Interviewer: The target is large ribosomal subunit protein uL6: MSRIGLKTIEVPDSVTVTKEGDNITVKGPKGELTRYFDPKITFEQNDGEINFSRSSESDKALHGTERANLASMIEGVLNGYKKTLKLIGVGYRAQAQGNKITLNVGYSHPVVLTAPEGVSVKATSATDVEVEGVSKQDVGQFAAEIRAVRPPEPYKGKGIRYVDEYVRRKEGKTGK

The starting minibinder is: DLSPAEVEFRTAFARFMGRVRRAMKAEFRRARGGDDDDYEAQEAFDEFLDRLNDRLYDIGYARWKAANQ

The two are predicted to dock like this:
Amino acid sequence: MSRIGLKTIEVPDSVTVTKEGDNITVKGPKGELTRYFDPKITFEQNDGEINFSRSSESDKALHGTERANLASMIEGVLNGYKKTLKLIGVGYRAQAQGNKITLNVGYSHPVVLTAPEGVSVKATSATDVEVEGVSKQDVGQFAAEIRAVRPPEPYKGKGIRYVDEYVRRKEGKTGK
Amino acid sequence: DLSPAEVEFRTAFARFMGRVRRAMKAEFRRARGGDDDDYEAQEAFDEFLDRLNDRLYDIGYARWKAANQ
């Protein structure tokens, strides 16, 4: 009641939002997601817009969180979430097949990781890896696992990094 | 041409070593009081972690292979 100018969540024509009990399912061109939503937050959908309402001011933080979660689900099924990683280093290579990514990044063996359900991985080149999916959390988590195999190091710049990641490069020592 | 079981082993090992490397680098940094200016010490530690990774992989793979005979 006291919150003036609350933005509605716009639901594109290609996305369907349905509620079954306390679970909300969001379907779109990229797939679907289902999530439990706290029943203290009432959801209404009118003409391609969604409003969340709350029973009291004490639920303000919960309201904001559940609204953000739904907006994230709509974005995920509509456009998807993507993380792109680069392999920097002589001889560093990536190869993807099925749900597996194989990384040759300076160890005595190739490193193999398996993408979780709902997450796809591909090597768009020998040194470029894309992780995609409808779940922002799952995409982020798997991309972080790939990066953790050989994180970027600041001295030579070698490693696996996000394409938009700033990695400070230190020059050689200038003194003792 | 890796079997599903071998893929599972390699994935589990990679996840395990990621956690080990993170924990050991945190301890290394803490033991040095957060000092990041000693490039030789940091490079030597990274080389040690690489050798540890390779040795643990060889041991783990041999044990996995024996258990799957």

All structures and binding effects here are predicted by computation rather than measured in a laboratory.

Are the binder replacements Thr11→Glu and Tyr57→Phe tolerated without loss of affinity?

Designer: Yes, and predicted affinity even improves greatly, making this the running best. In the first helix, Glu11 keeps threonine's contacts with target Leu113 and Thr114 but loses its hydrogen bonds to Val112, while binder Ala14 leaves target Leu113. In the second helix, Phe57 rests against target His109 as tyrosine did. These contacts don't explain the gain, and neither replacement can be credited alone.

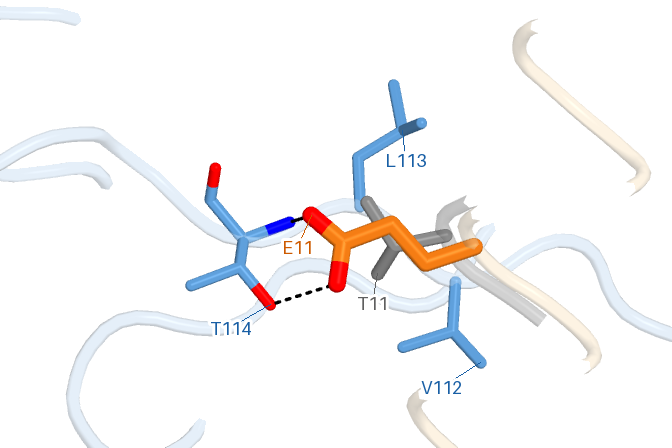
Thr11→Glu beside target Val112, Leu113 and Thr114, with the old side chain gray, the new one orange and target residues blue. Dashes in these pictures mark polar contacts in a single prediction; a bond that most other predictions lack is treated as absent in the text.

Interviewer: Do Asn53→His and Asp54→Asn strengthen or weaken the complex?

Designer: They are predicted to strengthen it, and both carry forward. The second helix keeps its partners: His53 lies against target Tyr107, and Asn54 hydrogen-bonds to target Ser108. A ring may suit the tyrosine better, but the two effects can't be separated.

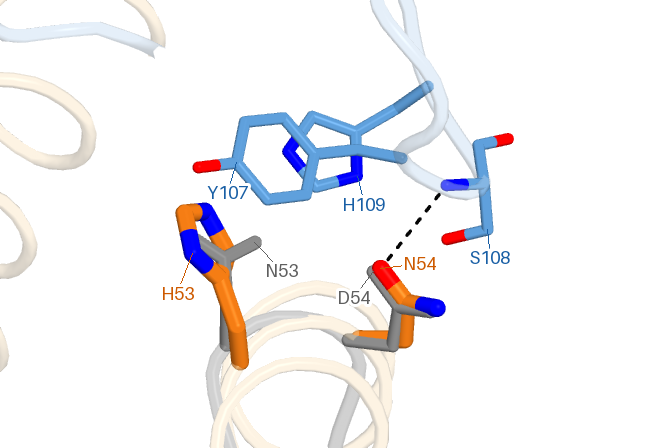
Asn53→His and Asp54→Asn near target Tyr107, Ser108 and His109.

Interviewer: Where does the mutant with Arg10→Trp and Phe57→Leu land relative to the running best?

Designer: Far below it in the predictions, so neither is kept. Arg10, in the first helix, hydrogen-bonded to the backbone of target Pro110, next to where Phe57 met His109. The mutant can't be placed reliably on the target, so its contacts are unknown. Disturbing two holds on one target loop may be too much.

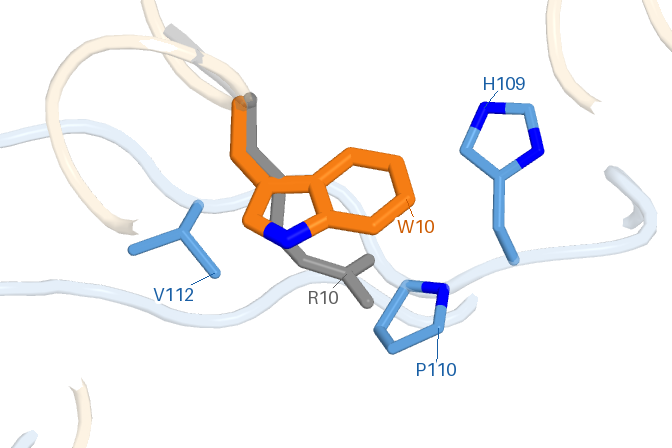
Arg10→Trp, laid onto the earlier design's pose, near target His109, Pro110 and Val112.

Interviewer: What binding outcome is expected for Gly18→Ile?

Designer: Likely improved over the running best, so Ile18 stays. Glycine made no lasting contact, whereas isoleucine reaches from the first helix to Ala148 and Val149 on a target helix. It probably covers a nonpolar patch, and replacing flexible glycine may also steady the binder's helix.

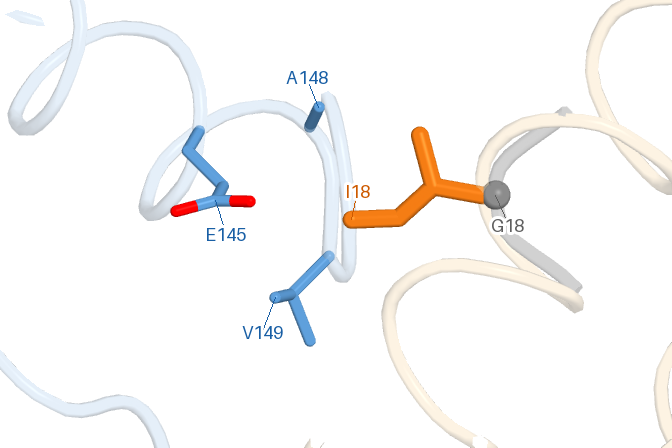
Gly18→Ile with target Glu145, Ala148 and Val149.

Interviewer: Would Leu2→His and Glu11→Ser help or hurt the interaction?

Designer: Neither, really, as modelled, and the running best stands. Position 2, in a loop, only grazes target Val112 either way. Ser11 gives up glutamate's contacts with target Leu113 and Thr114 but hydrogen-bonds to the Val112 backbone, while binder Arg10 and Arg15 settle against that same strand. The gains may offset the losses.

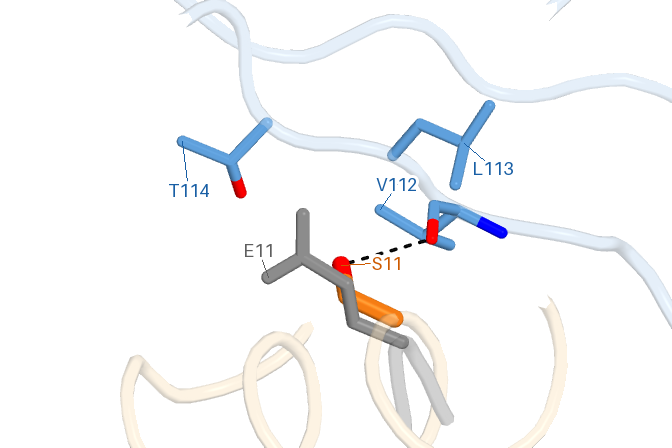
Glu11→Ser beside target Val112, Leu113 and Thr114.

Interviewer: Are Asp50→Glu and Phe57→Ser tolerated without loss of affinity?

Designer: No, predicted affinity falls sharply, and both are dropped. In the second helix, Glu50 preserves the salt bridge to target Arg150 and adds contact with Tyr107, against which binder Arg21 no longer packs. Ser57 scarcely reaches target His109, though binder Asp58 gains a hydrogen bond there. Losing the phenyl ring is a plausible cause, but the longer acid could contribute.

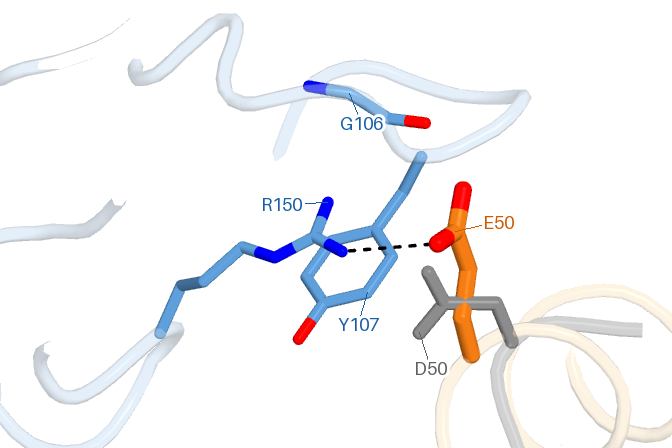
Asp50→Glu with target Gly106, Tyr107 and Arg150.

Interviewer: Does Arg10→Tyr strengthen or weaken the complex?

Designer: It is predicted to do neither, so Arg10 remains. Tyrosine trades the hydrogen bond to target Pro110 for ring contact with Pro110 and Val112, and binder Phe13 and His53 pick up target His109. Nonpolar packing seems to make up for the missing bond.

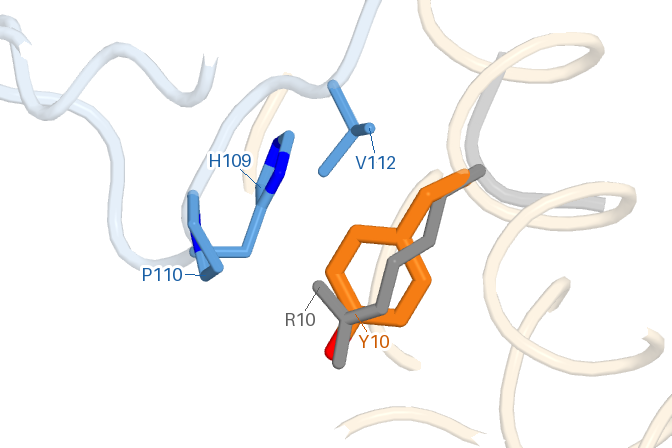
Arg10→Tyr near target His109, Pro110 and Val112.

Interviewer: Where does Arg10→Tyr land when paired with Phe57→Thr?

Designer: Far below the running best in computed binding, and the pair is set aside. Tyr10 now has no persistent partner, while Thr57 still touches target His109. Because Tyr10 alone was neutral, the likely cause is Thr57, at least in this combination. A small, beta-branched side chain offers histidine less surface than a ring does and sits less comfortably in a helix.

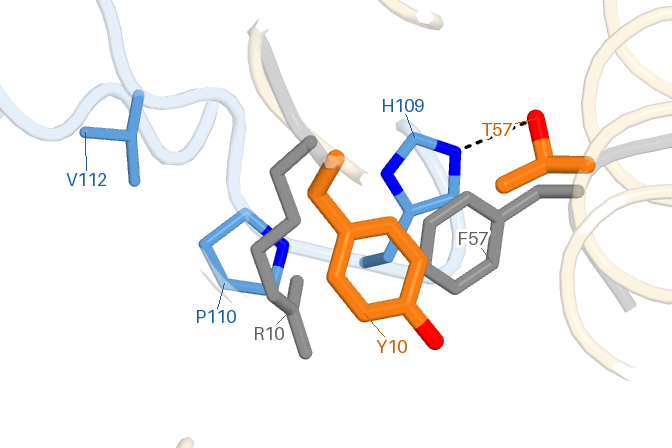
Arg10→Tyr and Phe57→Thr with target His109, Pro110 and Val112.

Interviewer: What is the expected outcome of Phe13→Ala?

Designer: Likely comparable to the running best, which keeps Phe13. This first-helix ring only brushed target His109, and alanine makes no regular contact. Meanwhile binder Arg10 gains target Val112, and His53 gains His109. The ring appears to contribute little to the interface.

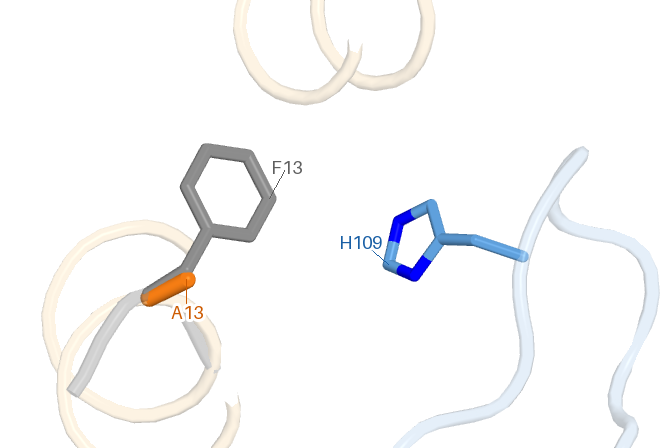
Phe13→Ala near target His109.

Interviewer: Would Arg10→Met and Asp37→Leu help or hurt?

Designer: They hurt badly in the model and are not kept. The binder shifts on the target. Met10 meets target Tyr107 instead of bonding to Pro110, and loop residue 37, formerly just within reach of target Lys170, now contacts target Arg35. Methionine can't supply arginine's side-chain hydrogen bond, and leucine removes a charge near a lysine, so either might unsettle the arrangement.

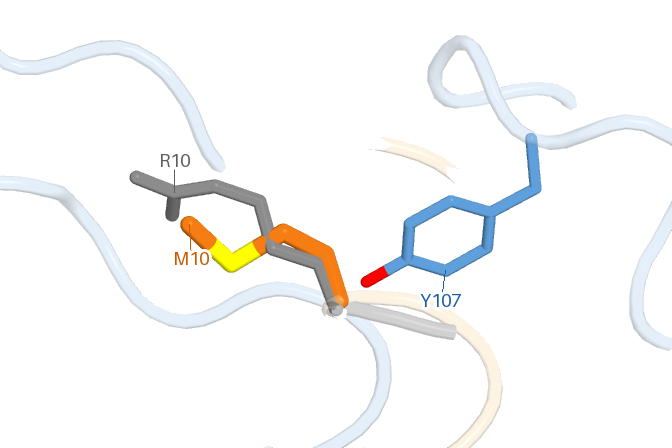
Arg10→Met near target Tyr107, with the old binder laid onto the new pose.

Interviewer: Is Arg21→Phe tolerated without loss of affinity?

Designer: No, predicted affinity is lost, so Arg21 stays. From the first helix, arginine both hydrogen-bonds to target Tyr107 and lies against it, whereas phenylalanine finds no stable partner. That hold on the tyrosine apparently outweighs any repulsion from target Arg150 nearby.

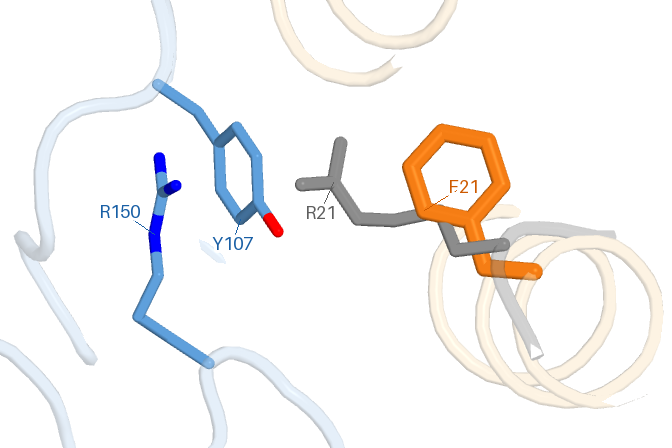
Arg21→Phe with target Tyr107 and Arg150.

Interviewer: Do Asp50→Asn and His53→Tyr strengthen or weaken the complex?

Designer: They are predicted to weaken it greatly, and neither carries forward. Neutral Asn50 touches target Tyr107 but forfeits the salt bridge to Arg150. Tyr53 keeps histidine's contact with Tyr107 and adds target His109, while binder Arg21 loses its packing against Tyr107. The missing charge pair is a likely cost, though the larger ring might also crowd the site.

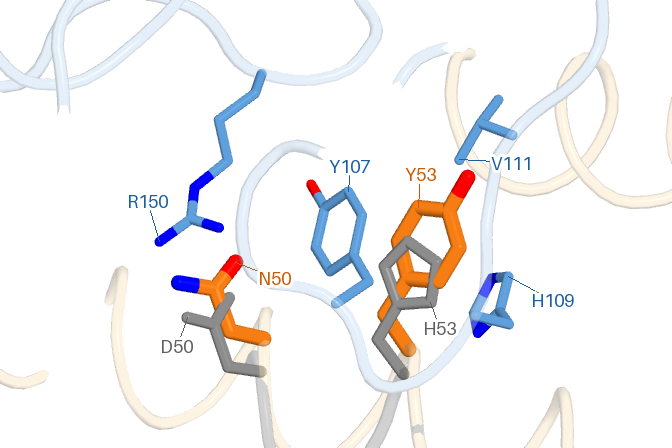
Asp50→Asn and His53→Tyr among target Tyr107, His109, Val111 and Arg150.

Interviewer: Where does the mutant with Arg15→Trp and Arg21→Ile land?

Designer: Below the running best, by prediction, so both arginines remain. In the first helix, Trp15 lies against target Leu113 and Glu145 but cannot form arginine's salt bridge with that glutamate. Ile21 hardly reaches target Tyr107. Each replacement removes a polar interaction, and either could account for the decline.

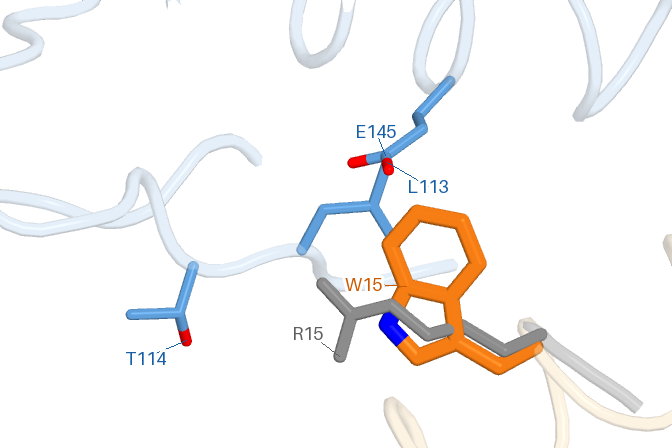
Arg15→Trp beside target Leu113, Thr114 and Glu145.

Interviewer: What binding outcome is expected for Asn54→Glu?

Designer: Likely comparable to the running best, and Asn54 is retained. Glutamate still touches target Ser108 but loses the hydrogen bonds to it and the contact with Tyr107, while binder Phe13 gains target His109. Those bonds seem dispensable, and a negative charge looks acceptable here.

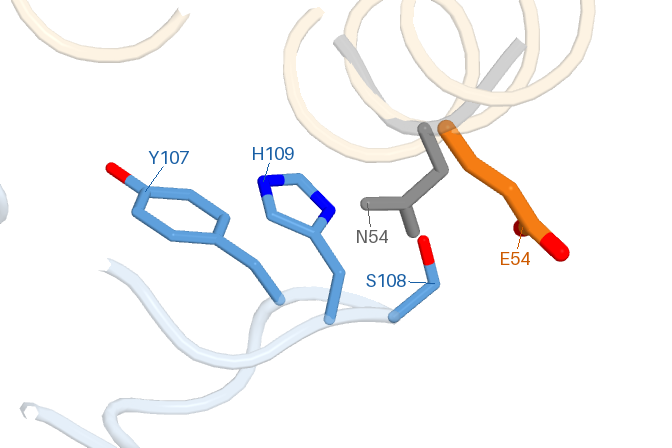
Asn54→Glu near target Tyr107, Ser108 and His109.

Interviewer: Would Arg15→His and Gln42→Leu help or hurt the interaction?

Designer: They are predicted to hurt, and both are left out. His15 still contacts target Glu145, but with a hydrogen bond in place of the salt bridge. In the second helix, Leu42 loses glutamine's contact with target Tyr155. Mostly uncharged histidine is probably a poorer partner for glutamate, though the loss at Tyr155 may matter too.

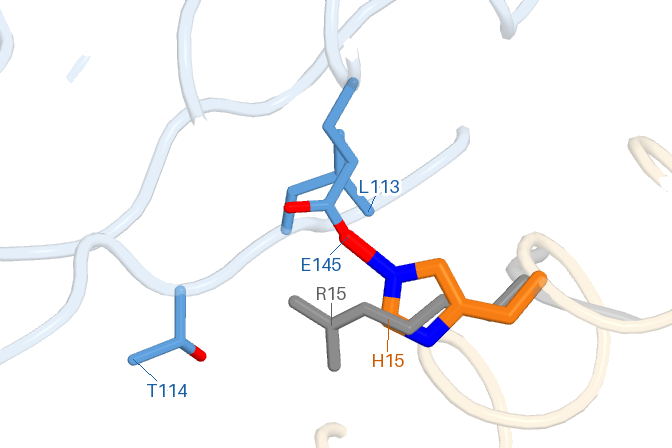
Arg15→His with target Leu113, Thr114 and Glu145.

Interviewer: Which design is best overall?

Designer: The one carrying Thr11→Glu, Gly18→Ile, Asn53→His, Asp54→Asn and Tyr57→Phe. It is predicted to bind far better than the start, with a confidently modelled interface.

Its sequence is: DLSPAEVEFREAFARFMIRVRRAMKAEFRRARGGDDDDYEAQEAFDEFLDRLHNRLFDIGYARWKAANQ

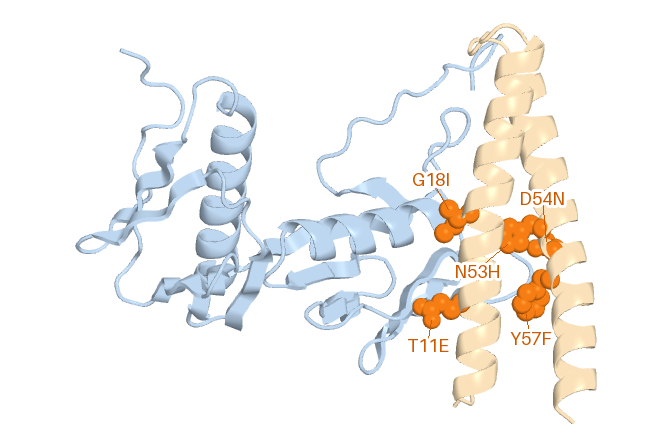
The final complex, with the target pale blue, the binder pale orange and the side chains that differ from the start as orange spheres.

Interviewer: What does this target want from a binder?

Designer: On the binder's first helix, the predictions favor a nonpolar side chain such as isoleucine at 18, against target Ala148 and Val149, the only gain traced to a single replacement. They favor arginine at 21 for target Tyr107 and, less certainly, at 15 for target Glu145. Position 11 meets the target strand from Val112 to Thr114, where glutamate or serine appears to serve.

On the second helix, they favor phenylalanine at 57 against target His109, aspartate at 50 opposite Arg150, and histidine at 53 beside Tyr107, although that evidence comes from paired replacements. Binder Tyr39, Gln42, Glu43 and Asp46 gather around target Tyr155. There is room for tyrosine at binder position 10, alanine at 13 or glutamate at 54.

The predictions argue against smaller, nonaromatic side chains at 57, nonpolar ones at 21, and giving up the salt bridges at 15 and 50.